# Mutating a nanobody against a DUF3221 domain-containing protein

The target is a DUF3221 domain-containing protein from the Bacillus cereus group.

Target sequence: AFANSNKISANNIPVHTIQNQEQEPFTGYVISVENNYLVVAATSTKDEALAYQHDWWDLVSQNKILRVPISDGENYTLGEKLNVFAAAWTKSLPPIAVMPTIEKVFQ

Starting nanobody, numbered sequentially like the target: QVQLQESGGGLVQAGGSLRLSCAASGTTSSITMTGWYRQAPGKERELVAGIMSGGGTFYADSVKSRFTISRDNAKNTVYLQMNSLKPEDTAVYYCAAALGSGSGSLYWGQGTQVTVSS

Backbone model:
Amino acid sequence: AFANSNKISANNIPVHTIQNQEQEPFTGYVISVENNYLVVAATSTKDEALAYQHDWWDLVSQNKILRVPISDGENYTLGEKLNVFAAAWTKSLPPIAVMPTIEKVFQ
Amino acid sequence: QVQLQESGGGLVQAGGSLRLSCAASGTTSSITMTGWYRQAPGKERELVAGIMSGGGTFYADSVKSRFTISRDNAKNTVYLQMNSLKPEDTAVYYCAAALGSGSGSLYWGQGTQVTVSS
């Protein structure tokens, strides 16, 4: 019964604001590279993250998935470890990083 | 690279309105989001509003319903319409762009002062 009321504005997406954008990153592994988004999984290991590539929706309920906007032509590889800093994230499932900055973590 | 230029700040009485502009130049197709931040003296810079390249918008609770962010794609310009201004809105307002680069930081404008007198 709430589905249509959640479309009050297609352009006005509720967010969780992060008090300090650089205080605590979302750290995880790239498990999907879509046209304009990464899907990043905050698992303990790269192998665990990649095991969820086709089935990561179970991680969403655990707050372990973040979608990160990227521009066309940016090069990301499955399994890369990232620190993602953001000003906020959306209340969608999975959340989207708002005003993200991305730091690749080399292993 | 991206350059951002803010304009439209000034002095306004409480209850008044201002419209800020953020004109972008350079490789503007790389921008995934544009955001407005503000910083009052002695306070941390805070997100005020943001707009995704696809049109989704976001607002801090403190400005929700009073401020409106919008984009004119033909002019590569993002606007912040600020209505019902309060003295608490007094700050330097900064435009920022996120590109989603793996080694990037946000790109920042130089800021525009908004002063709301009581």
């Amino acid at each position: 019964a709430f589905a249509n009321s959640n479309k009050i504005s297609a352009n006005n997406i509720p967010v969780h604001t992060i008090q300090n954008q650089e205080q605590e990153p979302f750290t995880g592994y790239v498990i999907s590279v879509e046209n304009n988004y990464l899907v990043v999984a905050a698992t303990s290991t790269k192998d665990e993250a990649l095991a969820y590539q086709h089935d990561w929706w179970d991680l969403v309920s655990q707050n372990k998935i973040l979608r990160v906007p990227i521009s066309d032509g940016e090069n990301y590889t499955l399994g890369e470890k990232l620190n993602v800093f953001a000003a906020a994230w959306t209340k969608s499932l999975p959340p989207i990083a708002v005003m993200p900055t991305i730091e690749k973590v080399f292993q | 690279q991206v350059q951002l230029q803010e304009s439209g700040g000034g002095l306004v009485q409480a209850g008044g309105s201002l419209r800020l502009s953020c004109a972008a130049s350079g490789t503007t197709s790389s921008i995934t989001m544009t955001g407005w931040y503000r910083q009052a003296p002695g306070k941390e810079r805070e997100l005020v509003a943001g707009i995704m390249s696809g049109g989704g918008t976001f607002y801090a609770d403190s400005v929700k319903s009073r401020f409106t962010i919008s984009r004119d794609n033909a002019k590569n310009t993002v606007y912040l319409q600020m209505n019902s201004l309060k003295p608490e809105d007094t700050a330097v307002y900064y435009c920022a762009a996120a590109l989603g680069s793996g080694s990037g930081s946000l790109y920042w404008g130089q800021g525009t002062q908004v002063t709301v007198s009581s």

All structures and binding changes here are computer predictions, not measurements.

## Step 1: Gly100Ala and Gly104His

Q: In the binder's CDR3, Gly100 hydrogen-bonds through its backbone to target Tyr76, and Gly104 grazes target Thr101 and Ile102. How do Gly100Ala and Gly104His change binding?

A: They erode predicted binding, so the starting design remains the incumbent, the best so far. Ala100 meets target Glu74 instead of Tyr76, while His104 reaches target Phe85 and Glu103 and bonds to the Thr101 backbone. The binder shifts, perhaps to accommodate the added bulk.

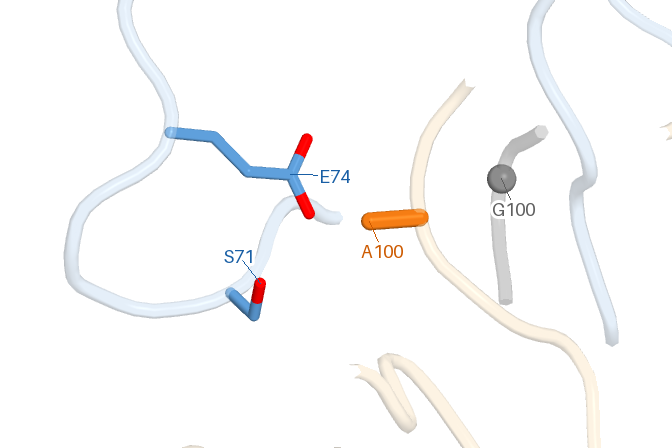
Gly100Ala near target Ser71 and Glu74, with the old binder overlaid on the new pose (old side chain gray, new orange, target blue). These views use one predicted model apiece and draw its polar contacts as dashes; the discussion ignores those that don't recur across predictions.

## Step 2: Ser30Lys and Gly104Ala

Q: Binder Ser30, in CDR1, brushes target Ser71, and binder Gly104 grazes target Thr101 and Ile102. What do Ser30Lys and Gly104Ala do to affinity?

A: They raise predicted affinity, giving a new incumbent. Lys30 forms a salt bridge with target Glu74. Ala104 makes only light contact, but neighboring Ser103 gains a backbone hydrogen bond with target Ile102. Either mutation could be responsible.

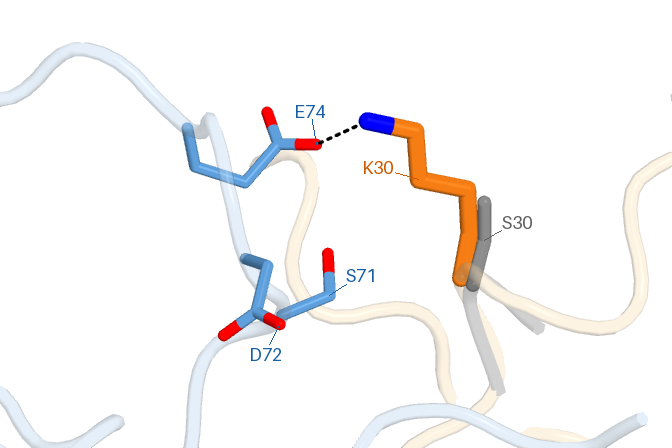
Ser30Lys beside target Ser71, Asp72 and Glu74.

## Step 3: Thr57Gln and Gly100His

Q: Binder Thr57, in CDR2, pairs backbones with target Ala10, Asn12 and Ile13, and binder Gly100 skims the target's Pro69–Tyr76 stretch. Do Thr57Gln and Gly100His leave affinity intact?

A: No, predicted affinity drops and the incumbent stays. Gln57 loses those hydrogen bonds, His100 rests against target Ser71, and the binder moves. Threonine favors extended backbones and may suit this pairing better, though histidine could also be the cause.

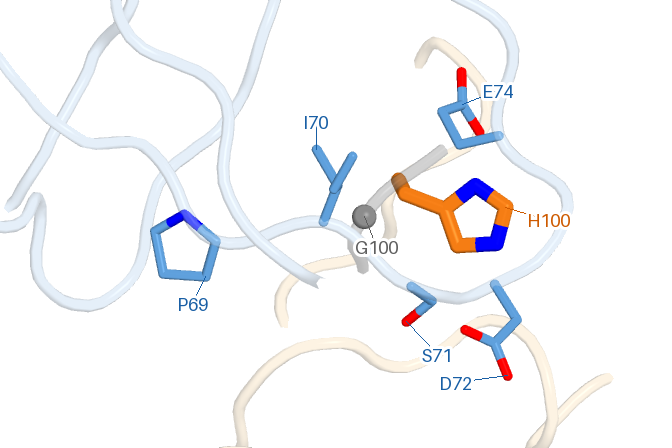
Gly100His with target Pro69, Ile70, Ser71, Asp72 and Glu74.

## Step 4: Ala98Ser

Q: Binder Ala98, in CDR3, lies against target Met99. How does Ala98Ser change binding?

A: It boosts predicted binding and joins the incumbent. Ser98 keeps the Met99 contact and hydrogen-bonds to the backbone of target Pro100. Binder Ser101 also gains contact with target Leu38 and a backbone bond with Pro69. The hydroxyl probably helps anchor CDR3 while adding little bulk.

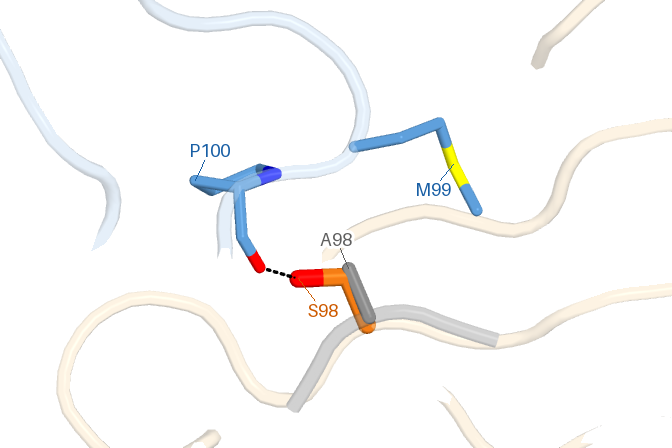
Ala98Ser beside target Met99 and Pro100.

## Step 5: Met33Gln and Ser101Tyr

Q: Binder Met33, in CDR1, contacts target Pro69, Val98 and Met99. Binder Ser101, in CDR3, touches target Leu38 and bonds to the Pro69 and Ser71 backbones. What do Met33Gln and Ser101Tyr do to affinity?

A: They raise computed affinity, and both are kept. Gln33 still contacts target Val98 and Met99 and adds hydrogen bonds to the Ala97 and Met99 backbones. Tyr101 keeps the Pro69 bond, nestles among target Leu38, Ile70, Glu74, Tyr76 and Leu82, and hydrogen-bonds to Glu80 and Lys104. A ring tipped with a hydroxyl seems well matched to this greasy pocket with charged edges, though the two mutations' contributions cannot be separated.

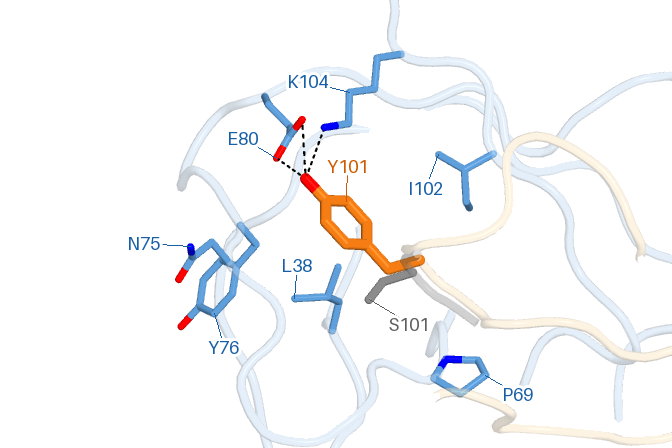
Ser101Tyr among target Leu38, Pro69, Tyr76, Glu80 and Lys104.

## Step 6: Gly54Val

Q: Binder Gly54, in CDR2, lightly touches target Ser5, Ile8 and Ser9. Does Gly54Val leave affinity intact?

A: No, modelled affinity falls, and glycine stays. Val54 reaches target Asn36, but binder Met52 trades target Ile13 for Tyr37, and binder Thr57 loses bonds to target Ala10 and Asn11. The loop may need glycine's small size or flexibility.

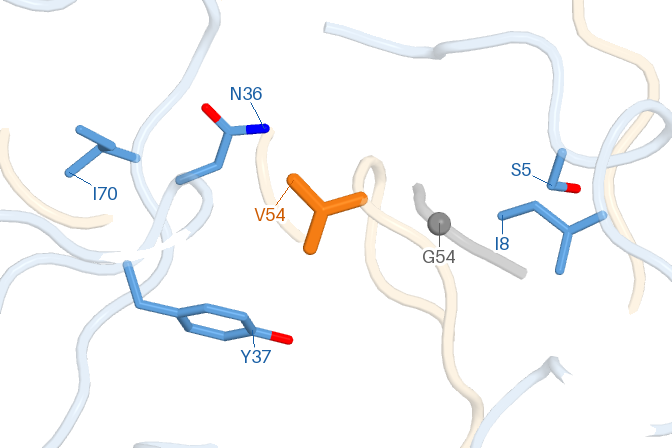
Gly54Val with target Ser5, Ile8, Asn36 and Tyr37.

## Step 7: Gly102Asn and Ser103Lys

Q: In CDR3, binder Gly102 grazes target Glu74, while binder Ser103 contacts target Thr101 and pairs backbones with Ile102. How do Gly102Asn and Ser103Lys change binding?

A: They weaken predicted binding and are discarded. Asn102 bonds to target Tyr76 and Lys104, and Lys103 keeps the backbone pairing but leaves target Thr101. Binder Tyr101 loses target Leu38 and its Pro69 bond, which suggests that larger neighbors unsettle it.

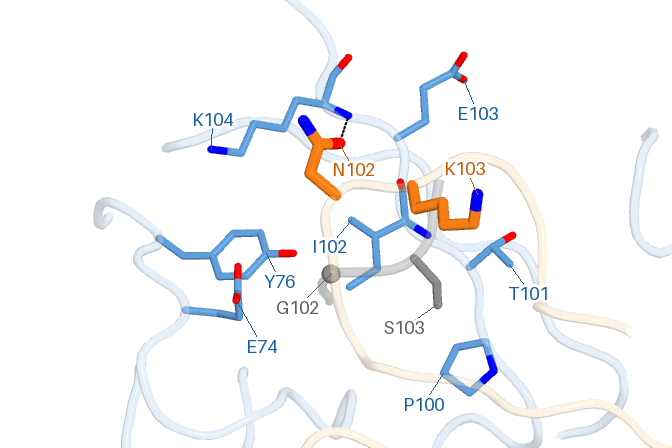
Gly102Asn and Ser103Lys near target Glu74, Tyr76 and Thr101 through Lys104.

## Step 8: Gly55Ser and Tyr101Thr

Q: Binder Gly55, in CDR2, skims target Ile8, Ser9 and Ala10, and binder Tyr101 fills the pocket between target Leu38 and Glu80. What do Gly55Ser and Tyr101Thr do to affinity?

A: They lower predicted affinity sharply, and the incumbent stands. Ser55 gains a backbone bond to target Ser9, but Thr101 retains only target Glu74, and the binder repositions. Threonine is probably too short for the pocket, although Ser55 may contribute.

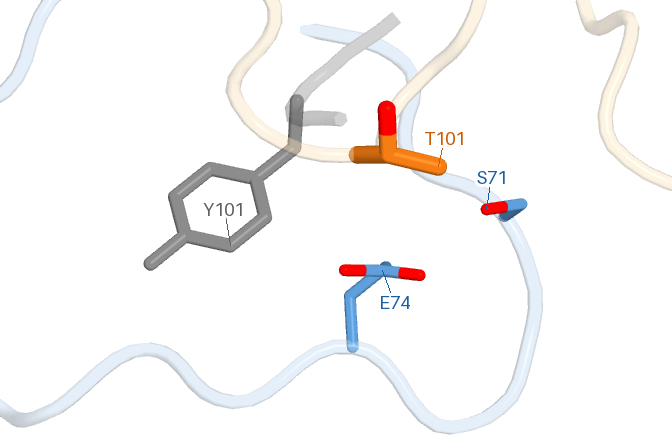
Tyr101Thr near target Ser71 and Glu74, with the old binder overlaid on the new pose.

## Step 9: Gly100His

Q: Binder Gly100 now sits lightly against target Val68, Pro69, Pro100 and Ile102. Does Gly100His alone leave affinity intact?

A: No, computed affinity drops steeply, and glycine is retained. His100 merely brushes target Glu74 and Tyr76, and the binder is displaced. Alanine and histidine here have each come with a changed pose, suggesting little room for a side chain.

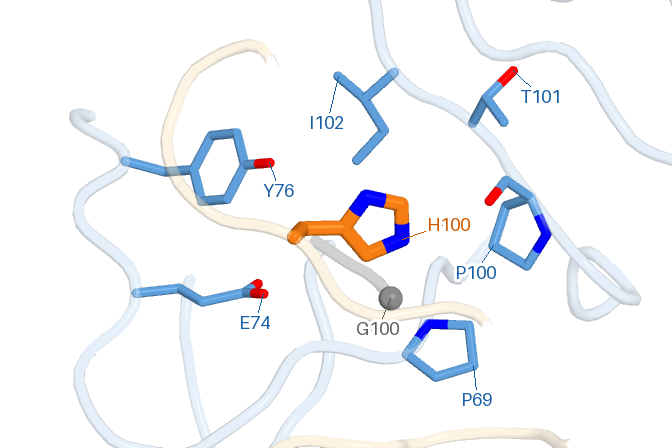
Gly100His with target Pro69, Glu74, Tyr76, Pro100 and Ile102, with the old binder overlaid on the new pose.

## Step 10: Gly54Ser and Tyr59Arg

Q: In CDR2, binder Gly54 grazes target Ser5, Ile8 and Ser9, and binder Tyr59 leans on target Asn12. How do Gly54Ser and Tyr59Arg change binding?

A: They erode modelled binding, so neither is kept. Ser54 only brushes target Tyr37, Arg59 has little contact with Asn12, and binder Thr57 rearranges its hydrogen bonds. Losing either glycine's flexibility or tyrosine's flat face could explain the decline.

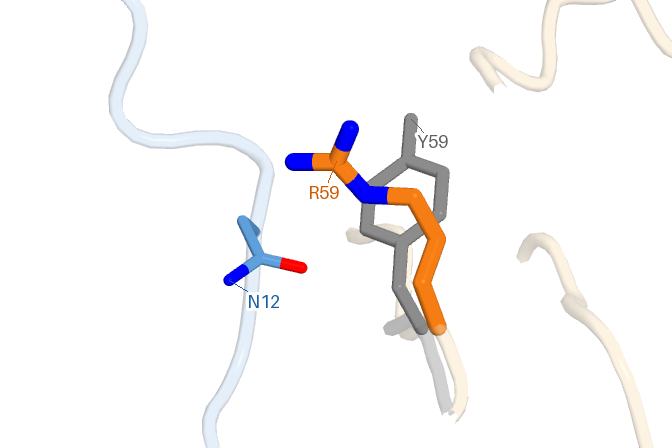
Tyr59Arg beside target Asn12.

## Step 11: Tyr101His and Leu106His

Q: In CDR3, binder Tyr101 occupies its pocket and binder Leu106 rests on target Met99 and Thr101. What do Tyr101His and Leu106His do to affinity?

A: They greatly lower predicted affinity, leaving the incumbent in place. His106 keeps target Met99 and bonds to the Met99 and Pro100 backbones, but His101 contacts only target Glu74, and the binder shifts. A smaller, more polar ring seems a poor substitute in the pocket, though both mutations may matter.

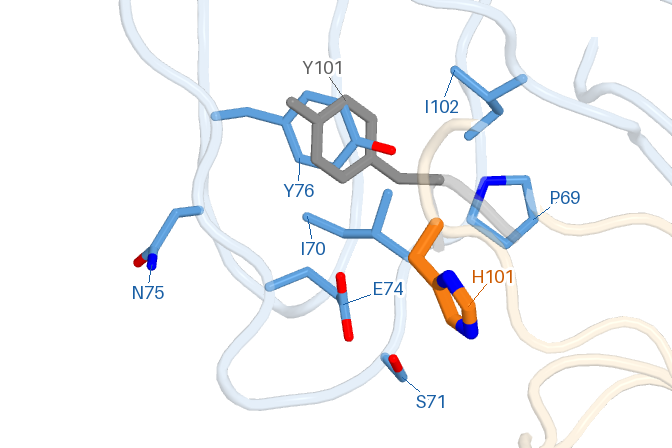
Tyr101His near target Pro69, Ile70, Glu74 and Tyr76.

## Step 12: Thr32Ile and Gln33Glu

Q: In CDR1, binder Thr32 lies along target Pro69, Ile70 and Ser71, while binder Gln33 bonds to the target's Ala97 and Met99 backbones. Do Thr32Ile and Gln33Glu leave affinity intact?

A: No, predicted affinity falls heavily, and both are dropped. No reliable binding arrangement emerges, so contacts cannot explain the result. Charged glutamate cannot donate hydrogen bonds as glutamine does, and isoleucine adds bulk, but these are only possible causes.

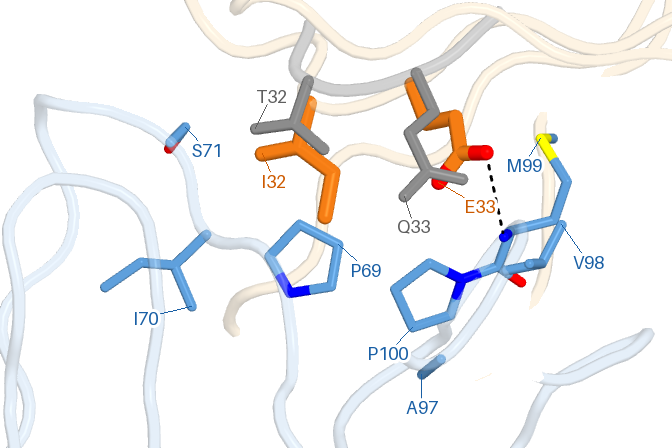
Gln33Glu and Thr32Ile with target Pro69 through Ser71 and Ala97 through Pro100.

## Step 13: Gly56Asn and Ala97Leu

Q: Binder Gly56, in CDR2, skims target Ile8, Ser9, Ala10 and Ile13. Binder Ala97, at the base of CDR3, grazes target Met99. How do Gly56Asn and Ala97Leu change binding?

A: They severely erode computed binding, and the incumbent holds. The binder's placement is too uncertain to read contacts from. Both mutations enlarge small residues, so crowding is plausible.

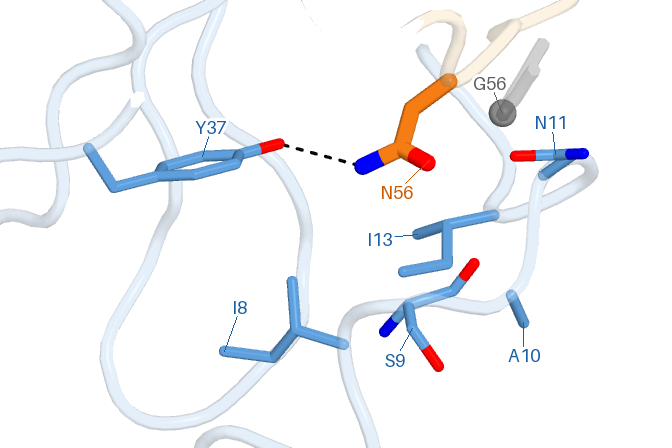
Gly56Asn near target Ile8 through Asn11, Ile13 and Tyr37.

## Step 14: Thr28Ser and Tyr101Trp

Q: Binder Thr28, in CDR1, bonds to the backbone of target Ala1, and binder Tyr101 bonds to target Glu80 and Lys104 from its pocket. What do Thr28Ser and Tyr101Trp do to affinity?

A: They lower predicted affinity and are not kept. Ser28 has no lasting target contact. Trp101 preserves most pocket contacts and bonds to the target's Asn75 backbone, but loses the Glu80 and Lys104 bonds. A large ring appears to fit, while tyrosine's hydroxyl may supply something extra.

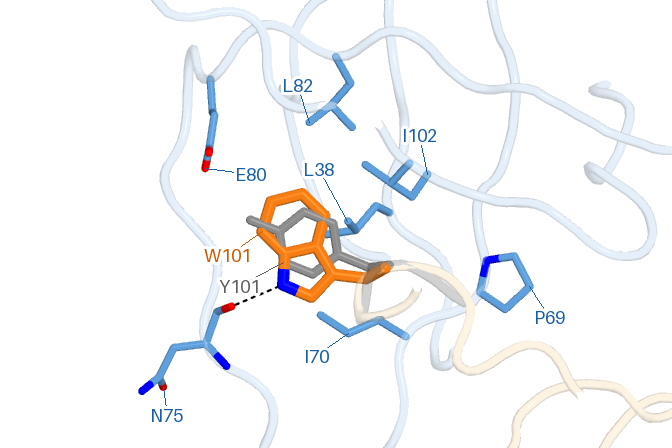
Tyr101Trp among target Leu38, Pro69, Ile70, Asn75, Glu80 and Leu82.

## Step 15: Thr28Asn and Ser105Ala

Q: Binder Thr28 bonds to target Ala1, and binder Ser105, in CDR3, brushes target Thr101. Do Thr28Asn and Ser105Ala leave affinity intact?

A: Yes, predicted affinity is about the same, and the incumbent stays. Asn28 loses the Ala1 bond, Ala105 remains a light contact, and binder Thr57 rearranges its bonds much as in step 14. Those changes seem tolerable, which points toward tryptophan as the cause of that step's decline.

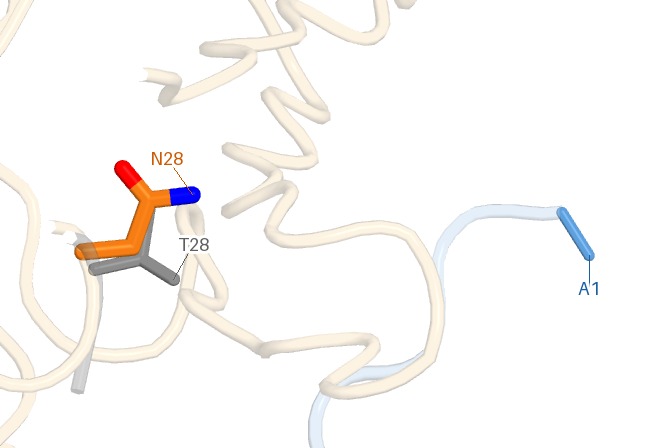
Thr28Asn beside target Ala1.

## Step 16: Gly55Phe and Leu106Ile

Q: Binder Gly55 skims target Ile8, Ser9 and Ala10, and binder Leu106 rests on target Met99 and Thr101. How do Gly55Phe and Leu106Ile change binding?

A: They weaken modelled binding substantially, and neither is adopted. Phe55 reaches target Ile96, while Ile106 only grazes target Met99, Pro100 and Thr101. Losing glycine in CDR2, losing leucine's fit, or both may be responsible.

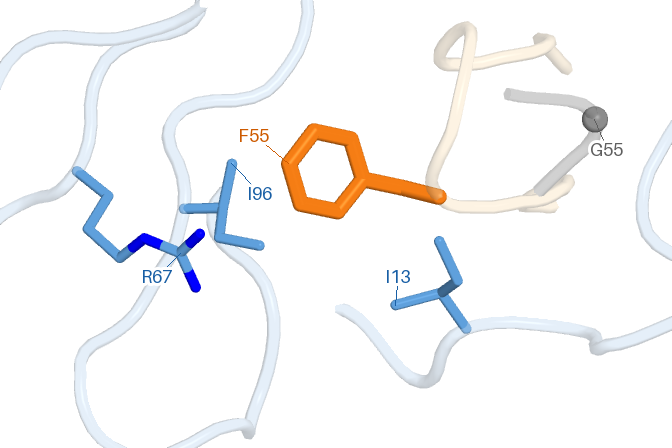
Gly55Phe with target Ile13, Arg67 and Ile96, with the old binder overlaid on the new pose.

## The resulting design

The overall best is the step 5 design, carrying Ser30Lys, Met33Gln, Ala98Ser, Ser101Tyr and Gly104Ala. It is predicted to bind far better than the start, with a confidently modelled interface.

Final sequence: QVQLQESGGGLVQAGGSLRLSCAASGTTSKITQTGWYRQAPGKERELVAGIMSGGGTFYADSVKSRFTISRDNAKNTVYLQMNSLKPEDTAVYYCAASLGYGSASLYWGQGTQVTVSS

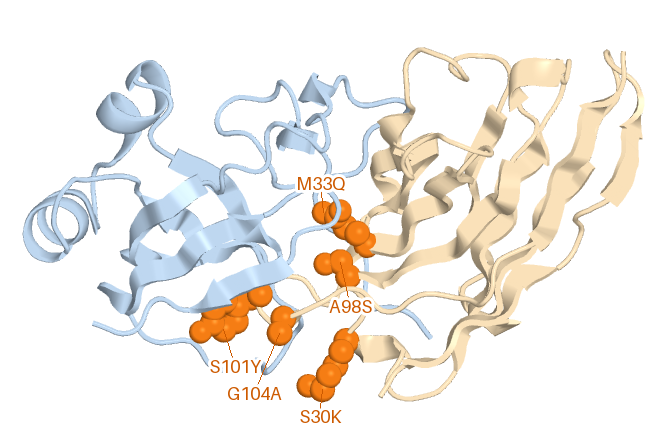
The final complex, target pale blue and binder pale orange, with side chains that differ from the start as orange spheres.

## What this target wants

The predictions favor tyrosine at binder position 101, with its ring among target Leu38, Ile70, Tyr76 and Leu82 and its hydroxyl available to Glu80 and Lys104. Along the target's Ala97–Thr101 stretch, they favor neutral hydrogen-bond donors that reach the backbone, binder Gln33 and Ser98, alongside hydrophobic Leu106. Only serine's benefit is shown in isolation.

Binder Thr32 covers target Pro69 through Ser71, while binder Thr57 and Ser103 pair backbones with the target's Ala10–Ile13 segment and Ile102, respectively. The binder's aromatic Phe58 and Tyr59 add contact with target Val15, Val98 and Asn12. Binder positions 28 and 105 appear more forgiving, and Lys30's early salt bridge is not among the final contacts.

The predictions argue against replacing binder Gly54 or Gly100. With less certainty, because these mutations come in pairs, they also disfavor enlarging binder residues 55, 56, 97, 102 and 103, putting a negative charge at 33, or exchanging Tyr101 for threonine, histidine or tryptophan.